# Fitting a nanobody to a carboxypeptidase family protein

A surface built from β-strands poses a mixed chemical problem. Greasy side chains lie beside charged ones and exposed backbone, so a binder must displace water without leaving polar groups unpartnered. The target here, a carboxypeptidase family protein from Actinoplanes, offered such a surface to a nanobody.

Target sequence, possibly a single domain: MARPLTPPTQRAGRVVDTSGRPVPYAIVVIVSGSVPMPEIALRTDADGRFGLRLPPGIFTLRAHGPDGSGDTAVEAGTAGDEIVITITPQTVAEGE

Starting nanobody: QVQLQESGGGLVQAGGSLRLSCAASGRTDSIDLMGWFRQAPGTEREFVAAIDIEGDIIYYADSVKGRFTISIDKAKNTVYLQMNSLKPEDTAVYYCAAYRFISIGEQTAYWGQGTQVTVSS

Predicted starting complex, target first:
């Protein structure tokens, strides 16, 4: 099949905890980006892996797990490394 | 193919509660996850909460954990968002979303028309 006519570039990713262990069944959302894509929510598989299609641009992704969340910036539009989002525990209520 | 109907929005004082409902109809047998996003004027739509269709896995944005509770009635294909301890910052249009996850990186999303929640101080 020829290149899809208007497709975003496919990117692979994974969600890990601070020890580098995979976080299965996390929800990954796009928080902001060069192109608005508010409709995307993704779910990681049992190995913490996810995939998405991104148009060229810079995007902030956020992963939500059972114990916390994490953000990362992604540059899309060329071949890219695997996206890694690290979830940190939501244990600190801003140091009260 | 899938229609989502939100209800339960309105005006409430800070500290108050509201319960949102979202009923899915149409070809609902392929829905894997339902949830809520919200959008205040001048901002991008942000994730609030989601629940898988079987009710086993629940997700919350950090800003609503402990205050909001999502639940689902599978028989009615209806998701609920109980919103307690509401703050002016919760003011937004709340959108119901439903997802079918086809494969890694491929999904179909359906959206409701939104319901306004206004929290006055």
């Amino acid at each position: 099949m020829a290149r899809p006519l208007t497709p975003p570039t496919q990117r692979a990713g994974r969600v890990v905890d601070t020890s580098g262990r995979p976080v299965p069944y996390a929800i990954v959302v796009i928080v902001s980006g060069s192109v608005p894509m508010p409709e995307i929510a993704l779910r990681t598989d049992a190995d913490g892996r996810f995939g998405l299609r991104l148009p060229p641009g810079i995007f902030t992704l956020r992963a939500h797990g059972p114990d916390g969340s994490g953000d990362t910036a992604v540059e899309a539009g060329t071949a890219g490394d695997e996206i890694v989002i690290t979830i940190t525990p939501q244990t600190v209520a801003e140091g009260e | 193919q899938v229609q989502l109907q939100e209800s339960g929005g309105g005006l409430v004082q800070a500290g108050g509660s509201l319960r949102l409902s979202c009923a899915a109809s149409g070809r609902t047998d392929s829905i894997d996850l339902m949830g809520w996003f919200r959008q205040a004027p001048g901002t991008e739509r942000e994730f609030v909460a989601a629940i898988d269709i079987e009710g086993d896995i629940i997700y919350y944005a950090d800003s609503v954990k402990g205050r909001f509770t999502i639940s689902i009635d599978k028989a009615k294909n209806t998701v609920y968002l109980q919103m307690n301890s509401l703050k002016p910052e919760d003011t937004a249009v709340y959108y119901c979303a439903a997802y079918r996850f086809i494969s890694i990186g491929e999904q179909t999303a359906y959206w409701g028309q939104g319901t306004q929640v206004t929290v006055s101080s």

All structures and binding outcomes were predictions, untested by experiment. Each variant was built on and compared with the incumbent, the best design so far. Residues are numbered sequentially along each chain, not by an antibody scheme.

## Gly55Arg

When Gly55Arg was made in the CDR2 loop, predicted binding rose sharply, and the variant became the incumbent. Glycine had made no lasting contact, whereas arginine lay against target Tyr25, despite the nearby positive charge of target Arg43.

Elsewhere, binder Asp52 gained a salt bridge to target Arg43, binder Ile57 met target Pro66, and binder Tyr60 formed a backbone hydrogen bond with target His64. Some packing at target Ser32 and Gln90 disappeared. The benefit may have come from this wider adjustment as well as the arginine itself.

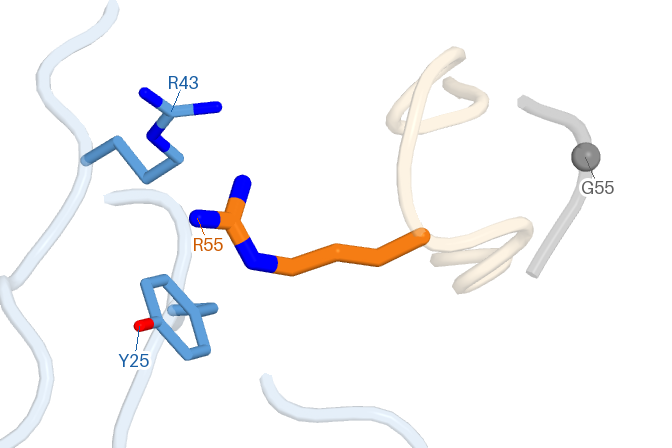
Gly55Arg near target Tyr25 and Arg43, with the old binder overlaid on the new pose, the old residue gray, the new orange and target residues blue. Dashes in these pictures mark polar contacts in a single prediction; the discussion ignores those that don't recur across predictions.

## Arg55Leu

With Arg55Leu, the modelled association deteriorated. Leucine still touched target Tyr25, but binder Ile57 and Tyr60 lost their new contacts, suggesting that simply covering the tyrosine was insufficient.

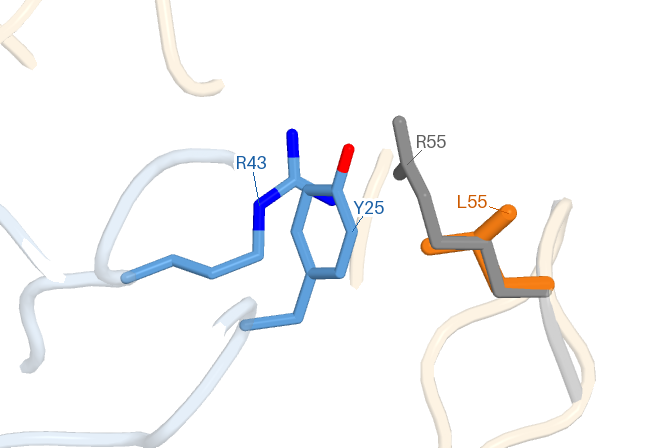
Arg55Leu beside target Tyr25 and Arg43.

## Asp32Ser/Ile58Val/Tyr59Leu

Owing to Asp32Ser/Ile58Val/Tyr59Leu, the predicted complex weakened. Binder positions 32 and 58 had only grazed the target. Binder Tyr59, in CDR2, had hydrogen-bonded to the backbone of target Tyr25 while resting against target Ile27, His64 and Gly65. Leucine kept some packing but lost the bond, a plausible cause that this combination could not isolate.

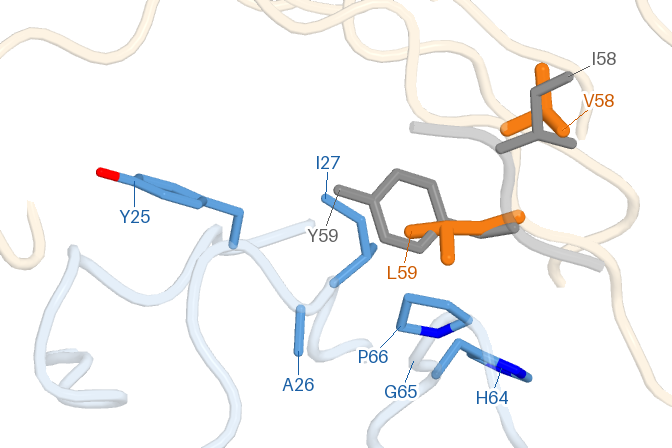
Tyr59Leu and Ile58Val near target Tyr25, Ile27, His64, Gly65 and Pro66.

## Leu33Tyr

For Leu33Tyr in CDR1, the computed verdict was destabilizing for binding. Both residues leaned on target Ile27, and the binder even gained packing elsewhere, so the contacts did not explain the decline.

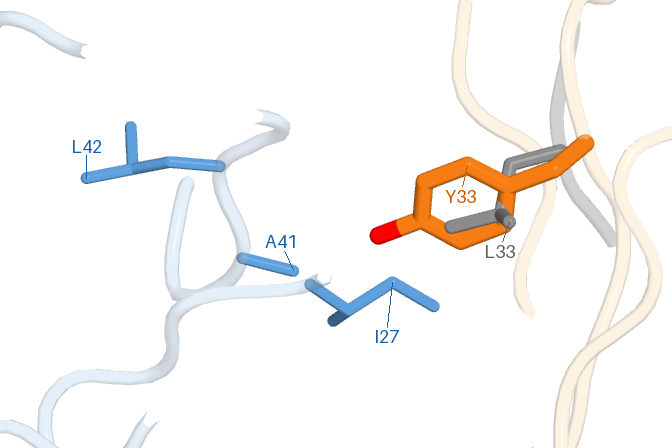
Leu33Tyr with target Ile27, Ala41 and Leu42.

## Phe101Leu

When Phe101Leu was made in CDR3, predicted binding fell steeply. Leucine still reached target Leu42 and Arg43, although binder Ile57 left target Pro66. A flat ring probably fitted this patch better than a smaller, branched side chain.

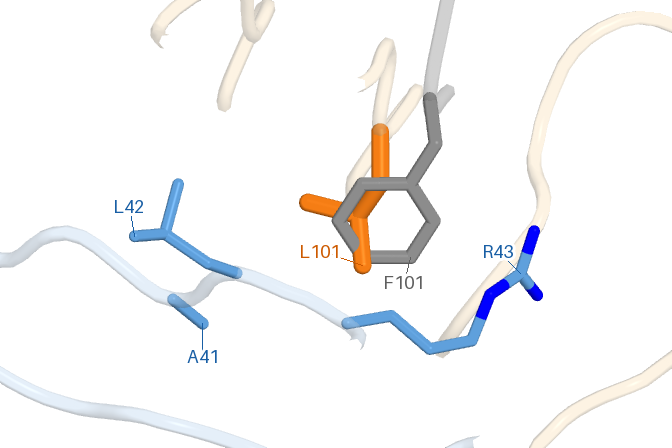
Phe101Leu beside target Ala41, Leu42 and Arg43.

## Asp52Glu

With Asp52Glu in CDR2, the modelled association deteriorated badly. Glutamate kept the salt bridge to target Arg43 and added packing against it, but binder Tyr60 lost its bond to target His64. Accommodating the longer acid may have disturbed the surrounding fit.

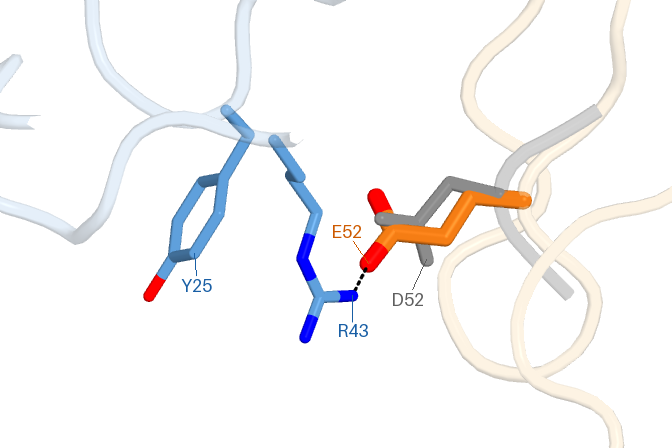
Asp52Glu near target Tyr25 and Arg43.

## Asp32Asn/Leu33Glu/Ile104Tyr

Following Asp32Asn/Leu33Glu/Ile104Tyr, the predicted complex weakened greatly. Binder Leu33 had covered target Ile27, and binder Ile104 had met target Arg49 and Phe50. The variant could not be placed reliably, leaving its contacts unknown. Putting a charge beside the greasy target Ile27 was one possible liability.

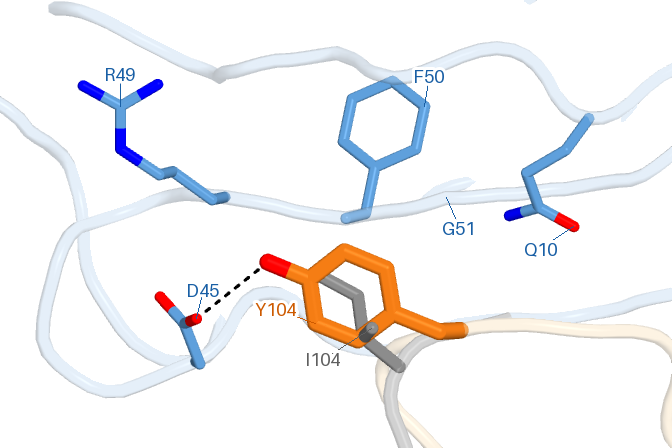
Ile104Tyr with target Gln10, Asp45, Arg49, Phe50 and Gly51.

## Ile58Leu/Ile104Pro/Gln107Ser

For Ile58Leu/Ile104Pro/Gln107Ser, the computed verdict was stabilizing, and all three mutations joined the incumbent. In CDR3, Pro104 exchanged isoleucine's contacts with target Arg49 and Phe50 for packing against target Asp45 and a backbone-to-backbone hydrogen bond with target Gly51. Binder Ser107 preserved glutamine's bond to the backbone of target Ala41, while binder Leu58 remained peripheral.

Among other shifts, binder Phe101 reached target Ile27, and binder Tyr60 lost its bond to target His64, which was evidently dispensable here. Proline may have favored a useful loop shape, but no mutation could be credited individually.

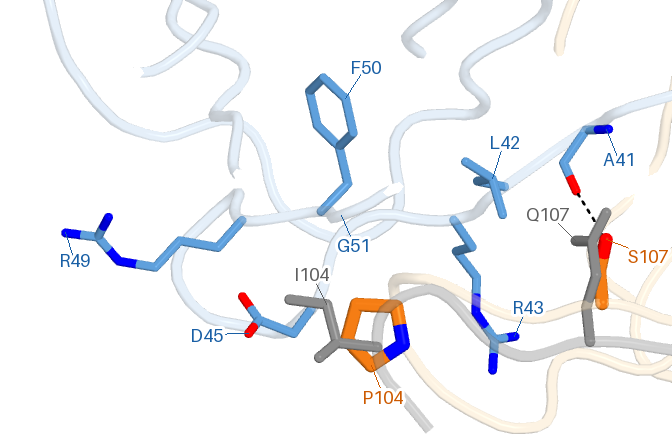
Ile104Pro and Gln107Ser near target Ala41, Asp45, Arg49, Phe50 and Gly51.

## Asp52Glu/Tyr99Ala/Pro104Asp

When Asp52Glu/Tyr99Ala/Pro104Asp was introduced, predicted binding dropped sharply. Binder Glu52 retained the salt bridge, but binder Ala99 lost tyrosine's hydrogen bond to the backbone of target Glu39, and binder Asp104 found no stable partner. The pose shifted, and binder Arg55 and Tyr59 let go of target Tyr25. Asp52Glu had already been costly alone, so the other mutations' share was unclear.

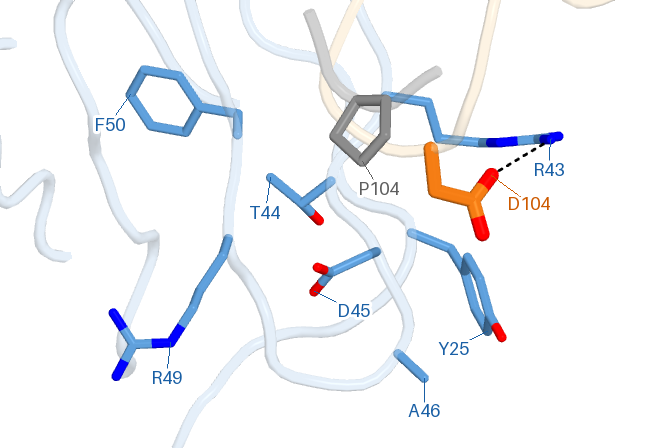
Pro104Asp with target residues including Arg43, Asp45, Arg49 and Phe50.

## Phe101Trp

With Phe101Trp, the modelled association became much poorer. Phenylalanine had spanned target Ile27, Leu42 and Arg43, whereas tryptophan met only the arginine. Binder Pro104 also lost its hold on target Asp45 and Gly51, suggesting that the larger ring displaced the loop.

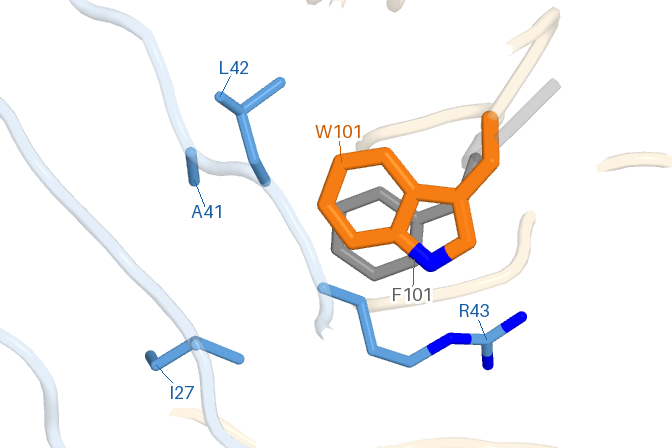
Phe101Trp near target Ile27, Ala41, Leu42 and Arg43.

## Arg55Trp

Owing to Arg55Trp, the predicted complex weakened severely. Tryptophan stayed against target Tyr25, and binder Glu54 gained a salt bridge to target Arg43, but backbone hydrogen bonds to target Gln90 and Gly51 vanished. Together with the leucine variant, this suggested that arginine's flexible reach or charged tip mattered more than hydrophobic bulk.

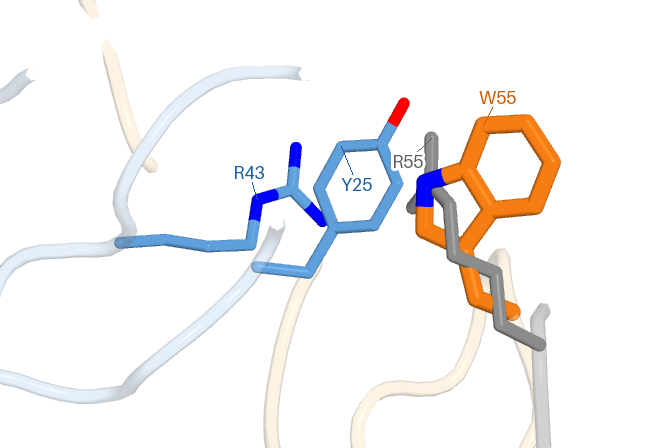
Arg55Trp beside target Tyr25 and Arg43.

## Gly105Ser

For Gly105Ser in CDR3, the computed verdict was stabilizing, making this variant the incumbent. Glycine had only brushed target Leu42, Gly51 and Leu52. Serine settled against target Gly51 and hydrogen-bonded to its backbone, with no contacts lost elsewhere. Its small hydroxyl group probably satisfied an exposed backbone site without crowding it.

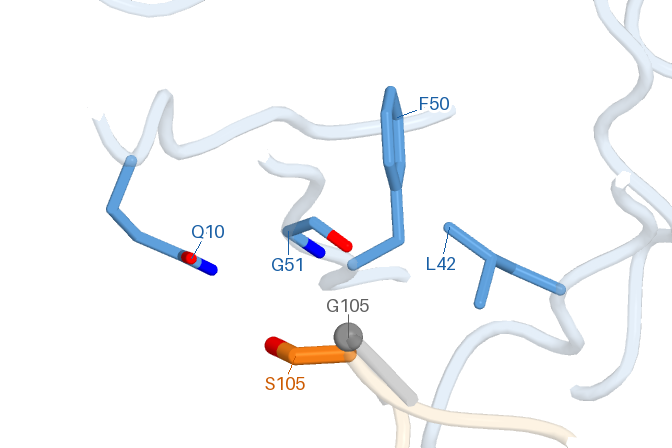
Gly105Ser with target Gln10, Leu42, Phe50 and Gly51.

## Phe101Trp alongside Ser105

When Phe101Trp was made in this new incumbent, predicted binding again fell steeply. This time tryptophan kept the contacts with target Ile27, Leu42 and Arg43 and added a hydrogen bond to the backbone of target Ala41. Only the packing of binder Lys65 against target Gln90 disappeared, so the contacts offered little explanation for such a large drop.

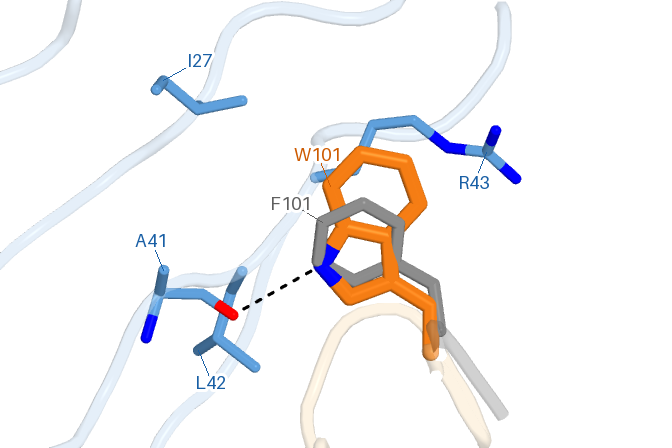
Phe101Trp among target Ile27, Ala41, Leu42 and Arg43.

## Thr108Ile

With Thr108Ile in CDR3, the modelled association seemed to hold, and the incumbent stayed. Neither residue engaged the target consistently, which probably accounted for the indifference.

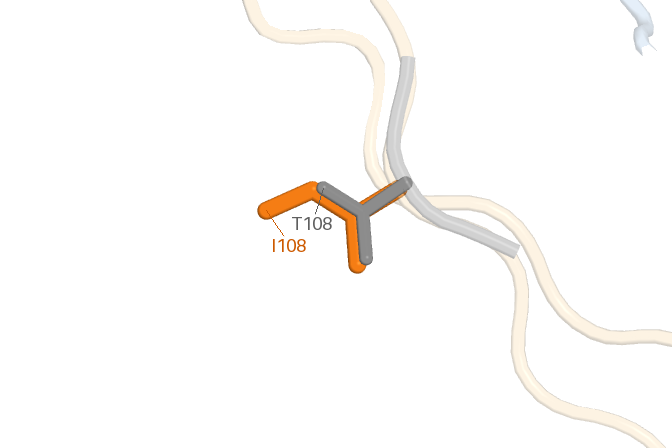
Thr108Ile, with no target residue near enough to show.

## Ser107Ala

After Ser107Ala, the predicted complex remained about as strong as before, and the mutation was not kept. Alanine gave up the hydrogen bond to the backbone of target Ala41. That bond apparently contributed little, perhaps because water could replace it.

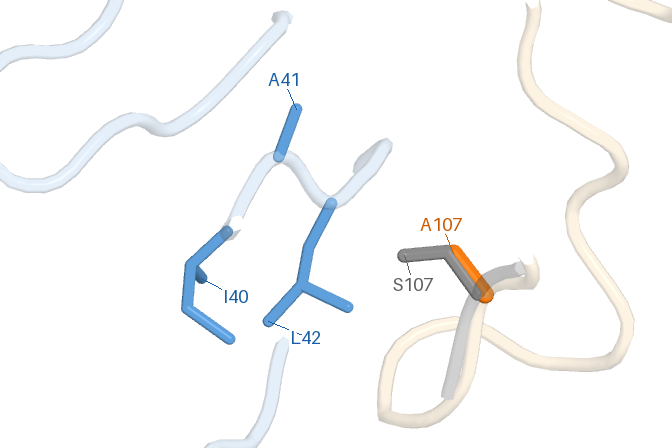
Ser107Ala beside target Ile40, Ala41 and Leu42.

## Phe101Glu

For Phe101Glu, the computed verdict was strongly destabilizing. Glutamate formed a salt bridge with target Arg43 but surrendered all of the ring's packing, and binder Tyr99 lost its bond to target Glu39. An extra charge pair was apparently poor compensation for uncovering a hydrophobic patch.

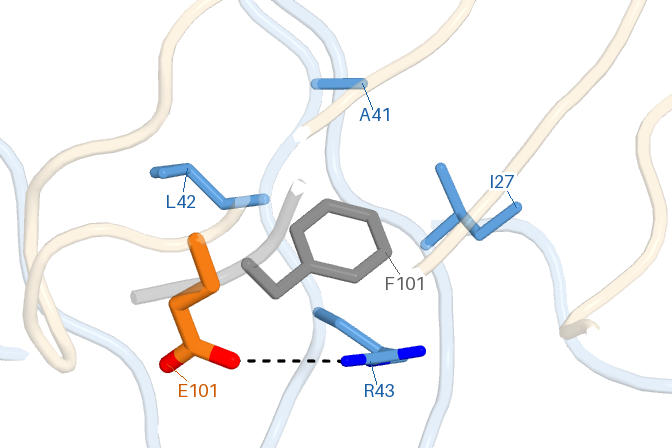
Phe101Glu near target Ile27, Ala41, Leu42 and Arg43.

## The resulting design

The best design overall carried Gly55Arg/Ile58Leu/Ile104Pro/Gly105Ser/Gln107Ser. Its interface was modelled with confidence, and its predicted binding was far better than the starting nanobody's.

Final sequence: QVQLQESGGGLVQAGGSLRLSCAASGRTDSIDLMGWFRQAPGTEREFVAAIDIERDILYYADSVKGRFTISIDKAKNTVYLQMNSLKPEDTAVYYCAAYRFISPSESTAYWGQGTQVTVSS

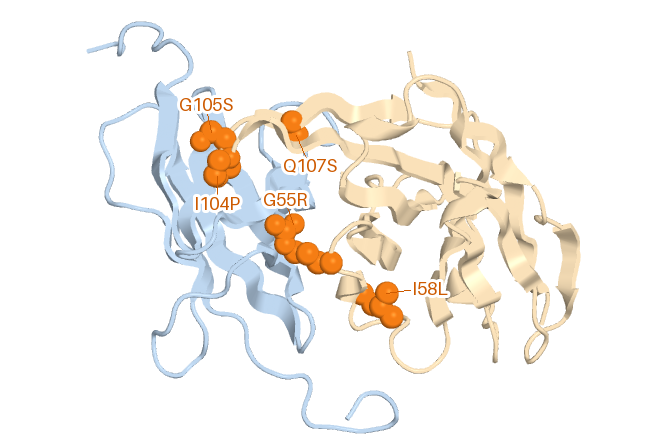
The final complex, with the target pale blue, the binder pale orange and side chains that differ from the start as orange spheres.

## What this target wants

In CDR2, the predictions favored a short acid at binder position 52 to pair with target Arg43, and arginine at 55 against target Tyr25. They also supported keeping binder Tyr59 and, in CDR3, Tyr99 as hydrogen-bond partners for the target backbone, although neither was mutated alone.

For the hydrophobic surface around target Ile27 and Leu42, they favored binder Leu33 and especially Phe101. Near target Gly51, they preferred a small polar serine at binder position 105, with proline at 104 supported only as part of a combination. Binder positions 107 and 108 tolerated alanine and isoleucine, respectively.

The changes to avoid in the binder were a longer acid at 52, hydrophobic replacements at 55, tyrosine at 33, and smaller, larger or acidic side chains at 101. An added hydrogen bond or salt bridge did not rescue predicted binding when it came at the cost of binder Arg55 or Phe101.